A helical tryptophan, flanked by acidic and hydrophobic neighbours, is the landmark of this site on the terminase large subunit. The binder is a 120-residue nanobody that meets the site with all three of its CDR loops. All structures and binding effects described here come from computer prediction, and none has been measured at the bench.

Target sequence, possibly a single domain of the protein: MNEWLDDVDIARYEDLYKTNPRRARIVCDGDWGVAEGLVFDNFEVKEFDWLKVFKRTQEKAHGSDFGFTHDPTTLISTVVDIKNKELWIYDEHYEKGMLTDEIYQMYVDKGYKDALIVADSAEKRLIAEIKRKGIPNIKPSIKGQGSIMQGVQFIQGFKIYVHPTCVHTIEELNTYTFDQDKEGNWLNQPIDRNNHLLDGLRYSLERFHLPHKQTKTNVRKNISTIKSMGL

Starting nanobody: QGQLVESGGGLVQPGGSLRLSCADAGDLFSFHFMAWYRQAPGKERELVARISNRGKTKYADFVKGRFTISRDNAKSTLYLQMNSLKPEDTAMYYCARLFRVSENTWLPYWGQGTRVTVSA

Backbone model:
Amino acid sequence: MNEWLDDVDIARYEDLYKTNPRRARIVCDGDWGVAEGLVFDNFEVKEFDWLKVFKRTQEKAHGSDFGFTHDPTTLISTVVDIKNKELWIYDEHYEKGMLTDEIYQMYVDKGYKDALIVADSAEKRLIAEIKRKGIPNIKPSIKGQGSIMQGVQFIQGFKIYVHPTCVHTIEELNTYTFDQDKEGNWLNQPIDRNNHLLDGLRYSLERFHLPHKQTKTNVRKNISTIKSMGL
Amino acid sequence: QGQLVESGGGLVQPGGSLRLSCADAGDLFSFHFMAWYRQAPGKERELVARISNRGKTKYADFVKGRFTISRDNAKSTLYLQMNSLKPEDTAMYYCARLFRVSENTWLPYWGQGTRVTVSA
Repeated sequence: MNEWLDDVDIARYEDLYKTNPRRARIVCDGDWGVAEGLVFDNFEVKEFDWLKVFKRTQEKAHGSDFGFTHDPTTLISTVVDIKNKELWIYDEHYEKGMLTDEIYQMYVDKGYKDALIVADSAEKRLIAEIKRKGIPNIKPSIKGQGSIMQGVQFIQGFKIYVHPTCVHTIEELNTYTFDQDKEGNWLNQPIDRNNHLLDGLRYSLERFHLPHKQTKTNVRKNISTIKSMGL
Repeated sequence: QGQLVESGGGLVQPGGSLRLSCADAGDLFSFHFMAWYRQAPGKERELVARISNRGKTKYADFVKGRFTISRDNAKSTLYLQMNSLKPEDTAMYYCARLFRVSENTWLPYWGQGTRVTVSA
């Protein structure tokens, strides 16, 4: 039974928004027929043991978006269950004004020194610097026309569970909407705001639905080199 | 830091009008669903009206066209225009920001409330 989990989840979420910590759960009836326009609407805030989920799935994904003065630098960490179509978001970082050394140290402090981290390809120099400092498996996201919506549509096929400690991710999930025309119709394009963690999530999941950057030619070239060495 | 601060309550005679305001200190006001709740002494807090991030409105049955919820996203302010007030409308009125935490579950974040008293 997850009774304590539900109460704790609500209290943590309400504490972030400076609500009364003893506010009772109130079910607001969604049947009031109001379209939300949320890009990701299939999510649930709940406590969970991410190690238990990871033992079953053996898949984790880490994504980062980089900012400084006006936008945060972010990290989002997810256990991925492709078979059951579940994403279990268990950790986040959200901070403005981070210098390169601080980003490196944040990855180390979280235990992600050797993790695959996919980060915003607009910052390839920053990625290279972080790699040299000791994050060997950080790499840039894939660029391409329509890649935003391809990644969005991939994520929309999942149920998202988000740990209540991921308070900035919860805020983004609640505010990340499709763009609107001047008549108020939802466009098939998300807003370019409220997306710093969710962009990281999208980057982190590219390997599950986009072509691998290695080609058959590169693979054959590597095999040929090994054979020529008598290995 | 999105505190909600209500104002505009007071004492009014039956049939009178009041306009409640709710200032949202946060910078994401335009993206949230908002609502007004009320609580009479000894009663449970009840939804009065809600307005979506797109401006679509819905009202509790007891409103019967007397109240109008609206929002001004440029000023980050929510309003409740209350007309044809009745003694039964006497309550603390609370502004709320609504957060979806699952398919069917929304949590309100309330302000401090503003008192409305309707009496002769």

Residues are numbered sequentially along each chain, without an antibody numbering scheme. Each candidate is compared with the parent sequence, the best design up to that point.

## Candidate 1: position 28

Mutating Leu28 to Thr in CDR1 raises predicted affinity, and this becomes the parent sequence. Leucine only rests against target Glu171, whereas threonine hydrogen bonds to it. A small hydroxyl group probably suits the carboxylate better than a hydrocarbon does. Elsewhere, binder Trp106 loses contact with target Glu36.

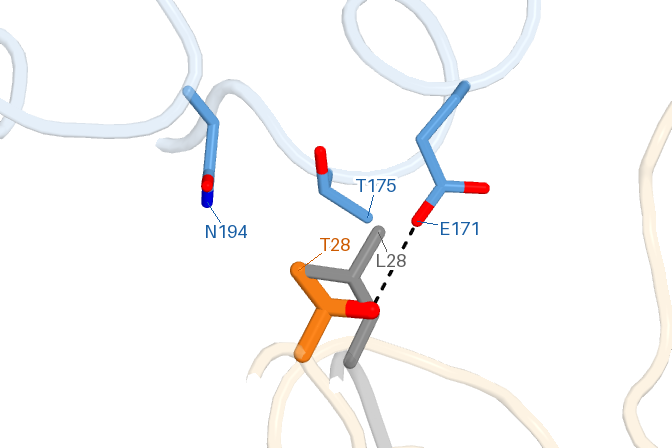
Leu28 to Thr beside target Glu171, Thr175 and Asn194, with the old side chain gray, the new one orange and target residues blue. Each close-up shows one of several predicted models, with close polar atoms joined by dashes; the text goes by what most predictions agree on, which may be fewer bonds.

## Candidate 2: positions 28, 58, 100 and 106

Thr28 to Tyr, Lys58 to Arg, Arg100 to Asn and Trp106 to Leu together have a strongly negative predicted effect and are dropped. The nanobody can no longer be placed reliably, so its new contacts are unknown. In the parent sequence, CDR3's Arg100 hydrogen bonds to target Asp41 and Asn174 and lies against Phe43, while binder Trp106 covers target Cys28 and Trp32. Shrinking both may unseat the loop, but no single mutation can be blamed.

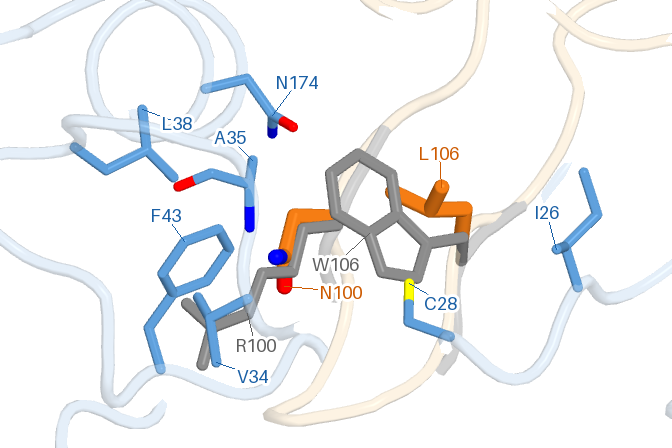
Arg100 to Asn and Trp106 to Leu, with target Ile26, Cys28, Phe43 and Asn174.

## Candidate 3: position 101

With Val101 to Leu in CDR3, predicted affinity falls, so valine stays. Leucine keeps the backbone hydrogen bond and packing with target Val45 but gives up Tyr13. Binder Thr28 and His32 also lose their hydrogen bonds to target Glu171, suggesting that the longer side chain shifts how the nanobody sits.

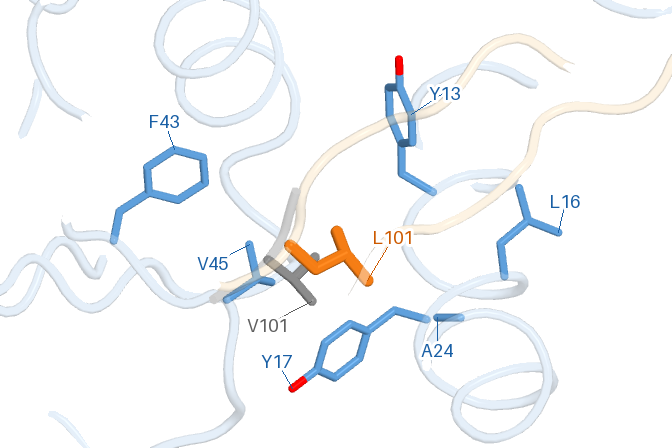
Val101 to Leu among target Tyr13, Tyr17, Phe43 and Val45.

## Candidate 4: position 58

Lys58 to Asn in CDR2 leaves predicted affinity essentially unchanged and is not kept. Salt bridges to target Asp29 and Asp31 give way to a contact with Trp32. Binder Lys56 picks up a bridge to target Asp31, which may offset the loss.

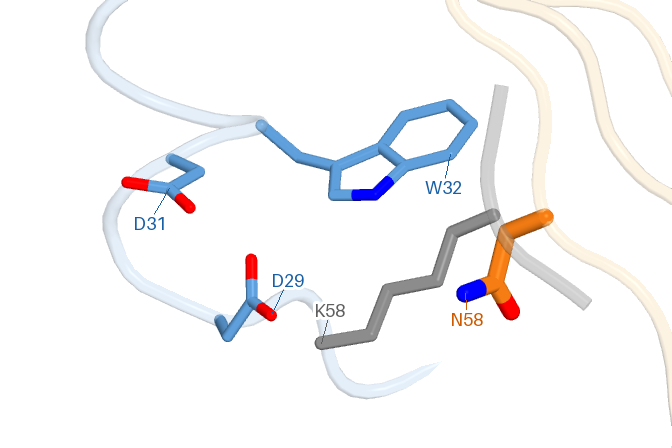
Lys58 to Asn near target Asp29, Asp31 and Trp32.

## Candidate 5: position 99

The predicted effect of Phe99 to Ile in CDR3 is positive, and the mutation is carried forward. Phenylalanine only grazes target Tyr17, Glu171 and Asn174, while isoleucine settles against Tyr13. The compact, branched side chain seems to fit this space better. In CDR2, Lys56 gains a salt bridge to target Asp31, and Lys58 a contact with target Trp32.

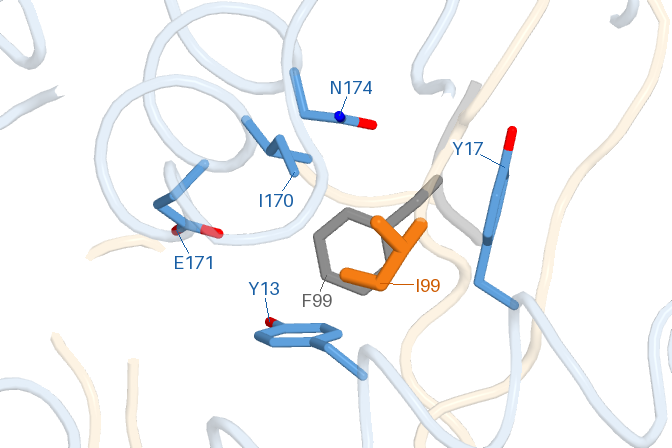
Phe99 to Ile with target Tyr13, Tyr17, Glu171 and Asn174.

## Candidate 6: positions 28, 53, 102 and 107

Combining Thr28 to Asn, Asn53 to His, Ser102 to Val and Leu107 to Tyr lowers predicted affinity, and the parent sequence stands. Locally, contacts grow: Asn28 adds a hydrogen bond to target Asn194, His53 one to the backbone of target Glu36, and Tyr107 one to target Arg25. Val102 touches target Glu44 as serine does. However, binder Asp27, Arg54 and Lys56 lose their polar links to target Arg193, Gly184 and Asp31, respectively. The new bonds may come at the expense of the overall fit.

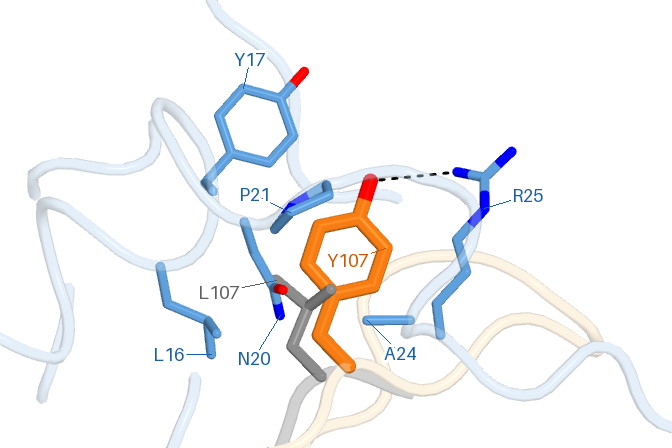
Leu107 to Tyr beside target Leu16, Tyr17, Asn20 and Arg25.

## Candidate 7: position 56

Lys56 to Arg in CDR2 has a neutral predicted effect, and lysine is retained. The salt bridge and packing move from target Asp31 to Glu36, apparently an even trade between acidic partners.

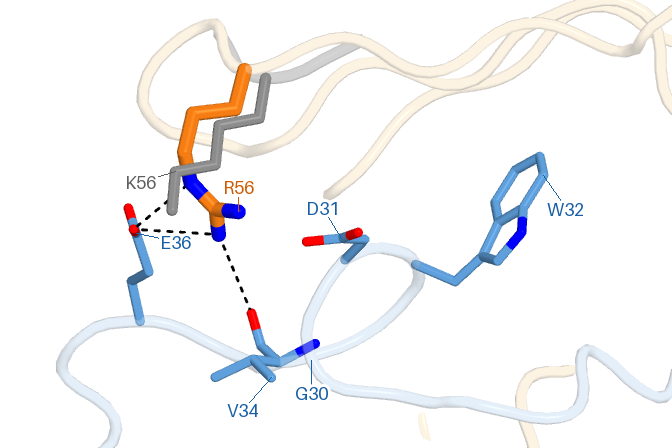
Lys56 to Arg with target Asp31, Trp32 and Glu36.

## Candidate 8: position 98

Predicted affinity holds about level with Leu98 to Tyr in CDR3, which is not adopted. The ring keeps leucine's contact with target Ile26 and reaches Trp32, and binder Pro108 also meets target Ile26. There appears to be room for an aromatic side chain, but the contacts do not explain why the extra packing brings no benefit.

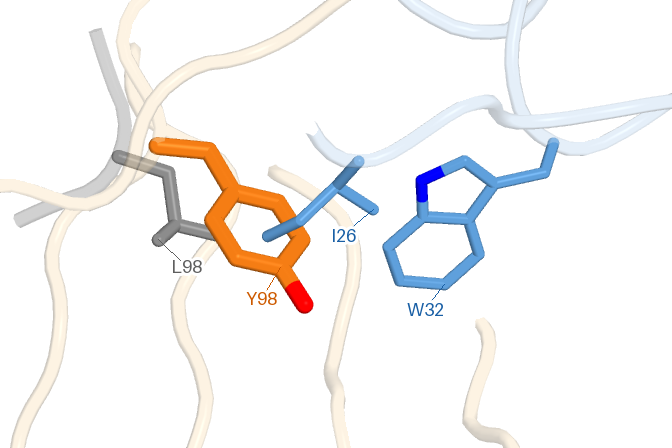
Leu98 to Tyr next to target Ile26 and Trp32.

## Candidate 9: positions 31 and 54

When Phe31 to Ser is paired with Arg54 to Asn, predicted affinity falls sharply, and both are discarded. In CDR1, Phe31 spans target Thr175, Ile191 and Arg193, of which serine reaches only Thr175. In CDR2, Arg54 bonds to the backbone of target Gly184 and leans on Trp186, while asparagine makes only glancing contacts. Binder Asp27 and Lys56 lose polar links too. Removing the broad phenyl surface is a plausible cause, though the mutations are not separated.

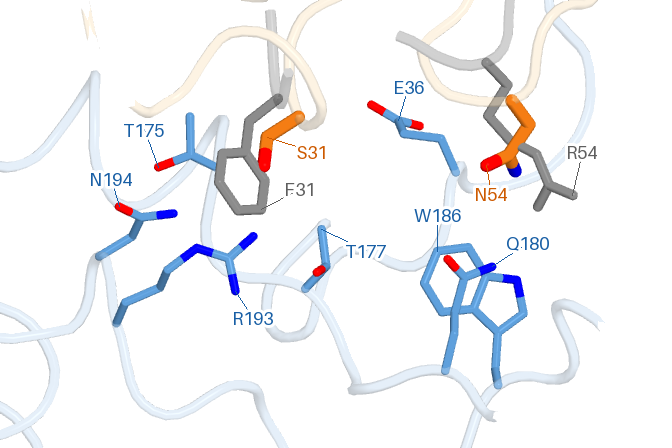
Phe31 to Ser and Arg54 to Asn, with target Glu36, Thr175, Trp186 and Arg193.

## Candidate 10: positions 27 and 100

Asp27 to Trp with Arg100 to Asn has a large negative predicted effect, leaving the parent sequence in place. No dependable binding arrangement emerges. In the parent sequence, Asp27 bonds through its backbone to target Arg193, and Arg100 links target Asp41, Phe43 and Asn174. Both candidates carrying Asn100 fail in this way, which points to a need for arginine's reach, although each includes other mutations.

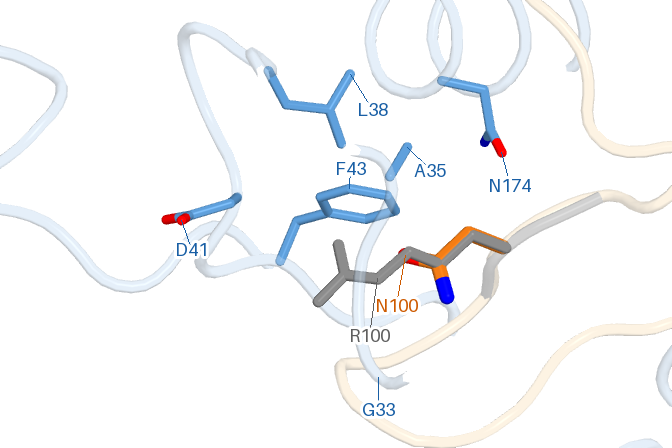
Arg100 to Asn among target Leu38, Asp41, Phe43 and Asn174.

## Candidate 11: positions 104 and 106

Asn104 to Gly and Trp106 to Tyr, both in CDR3, raise predicted affinity and enter the parent sequence. Where asparagine merely brushes the surface, glycine forms a backbone hydrogen bond with target Cys28. Tyrosine preserves the backbone pairing with target Ile26 and adds a hydrogen bond to Glu36. Glycine's flexibility and tyrosine's hydroxyl could both help. Meanwhile binder Arg100 gains contact with target Leu38, and binder Lys58 loses its bridge to target Asp29.

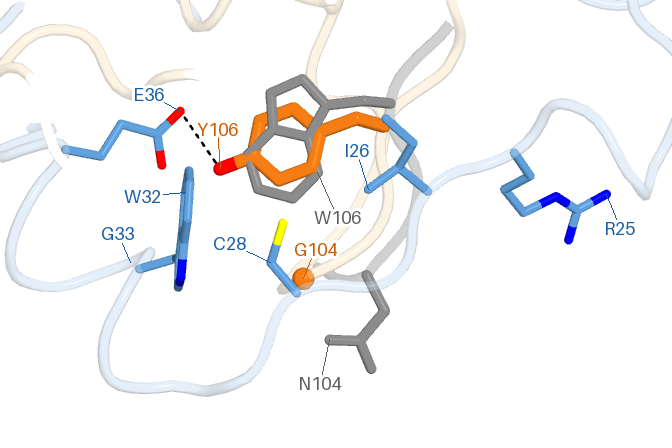
Asn104 to Gly and Trp106 to Tyr, with target Ile26, Cys28, Trp32 and Glu36.

## Candidate 12: positions 101 and 105

For Val101 to Leu plus Thr105 to Glu, the predicted effect is negative, and neither is kept. Glu105 forms salt bridges with target Arg22 and Arg25, and Leu101 adds a contact with the latter. Yet binder Tyr37 loses its hydrogen bond to target Ala24, and binder Leu47 and Arg50 come away from target Ile26. Leu101 is unfavorable alone and may account for the decline, leaving the value of Glu105 open.

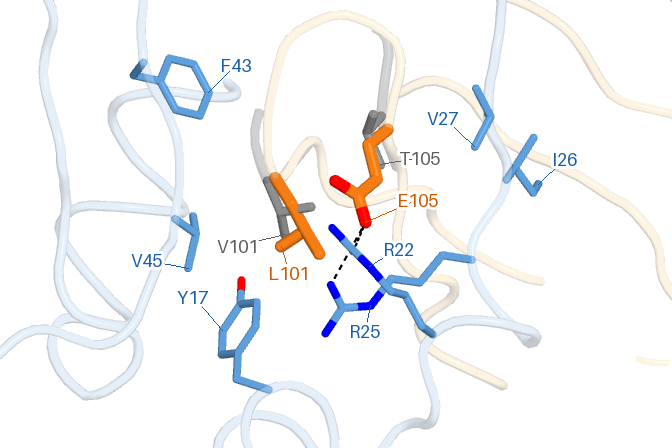
Val101 to Leu and Thr105 to Glu, with target Tyr17, Arg22, Arg25 and Val45.

## Candidate 13: positions 32 and 106

His32 to Tyr with Tyr106 to Trp sends predicted affinity steeply down, so the parent sequence is unchanged. Tyr32 in CDR1 touches target Asn174 and Thr175 but lacks histidine's hydrogen bond to Glu171, and Trp106 lacks tyrosine's bond to target Glu36. Binder Thr28 and Arg100 also lose their links to these two glutamates. Loosening the hold on both at once may explain the size of the fall.

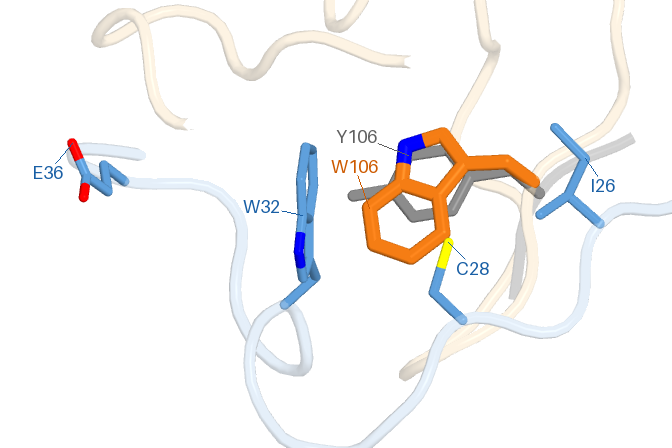
Tyr106 to Trp beside target Ile26, Cys28, Trp32 and Glu36.

## Candidate 14: positions 28 and 106

Thr28 to Arg and Tyr106 to Trp have a negative predicted effect together and are set aside. Arg28 forms a salt bridge with target Glu171 and hydrogen bonds to Tyr94 and Asn194. Trp106, however, rests on target Trp32 without tyrosine's links to Ile26, Cys28 and Glu36, and other binder contacts with target Ala24 and Ile26 disappear. These losses probably outweigh the gains in CDR1.

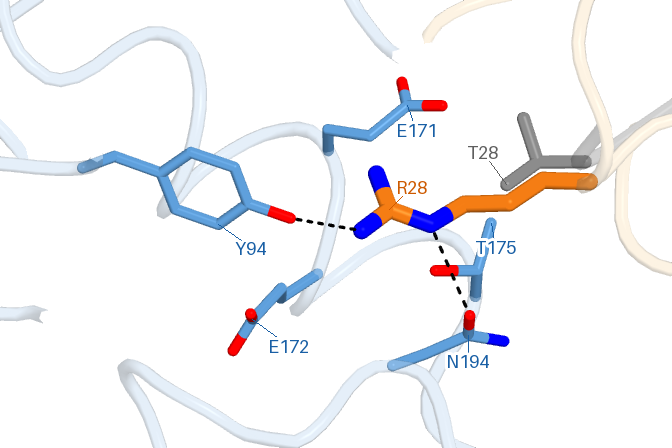
Thr28 to Arg with target Tyr94, Glu171, Thr175 and Asn194.

## Candidate 15: positions 32, 50, 54 and 103

With His32 to Tyr, Arg50 to Lys, Arg54 to Thr and Glu103 to Arg, predicted affinity rises, and all four are kept. Glu103 in CDR3 scarcely reaches the target, whereas arginine forms a salt bridge with target Asp41 and touches Asn42. Reversing the charge near an aspartate is a plausible source of the gain, though it is not tested alone.

The other mutations mostly shed contacts. Lys50 keeps target Trp32 but loses Ile26, Thr54 has no stable partner, and neither Tyr32 nor Thr28 bonds to target Glu171, which instead meets the backbone of binder Gln1. Tyr32 and the loss of Arg54 are thus tolerable here, which shifts suspicion toward Trp106 in candidate 13 and Ser31 in candidate 9.

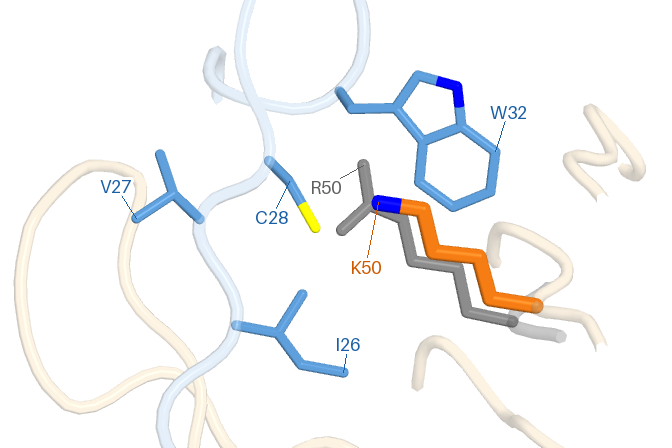
Arg50 to Lys near target Ile26, Cys28 and Trp32.

## The final design

Candidate 15 is the best design overall, with a confidently modelled interface and predicted affinity far above that of the start. It carries Thr28, Tyr32, Lys50, Thr54, Ile99, Arg103, Gly104 and Tyr106.

Final nanobody: QGQLVESGGGLVQPGGSLRLSCADAGDTFSFYFMAWYRQAPGKERELVAKISNTGKTKYADFVKGRFTISRDNAKSTLYLQMNSLKPEDTAMYYCARLIRVSRGTYLPYWGQGTRVTVSA

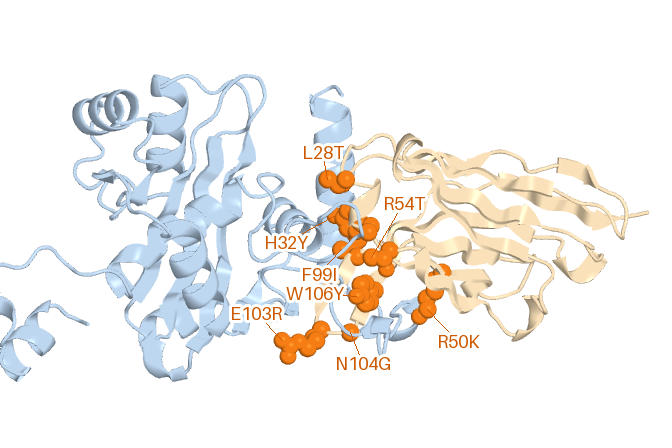
The final complex, with the target pale blue, the binder pale orange and side chains that differ from the start as orange spheres.

## What the target wants

The predictions favor a CDR3 that pairs backbone to backbone with the target: Val101 with target Val45, Gly104 with target Cys28, and Tyr106 with target Ile26. Compact, branched hydrophobic residues suit binder positions 99 and 101, near target Tyr13 and Tyr17. Arginines appear to suit positions 100 and 103, beside target Asp41, although that evidence comes from combined mutations.

In CDR1, the predictions favor a small polar residue at 28 and probably an aromatic ring at 31, across target Thr175, Ile191 and Arg193. CDR2 is more permissive, accepting arginine at 56 or asparagine at 58 around target Trp32 and its acidic neighbours.

They argue against leucine at 101 and, less directly, against asparagine at 100, serine at 31 and a return to tryptophan at 106. Candidates that add local bonds while losing established ones elsewhere often have lower predicted affinity, so each mutation is best judged across the whole interface.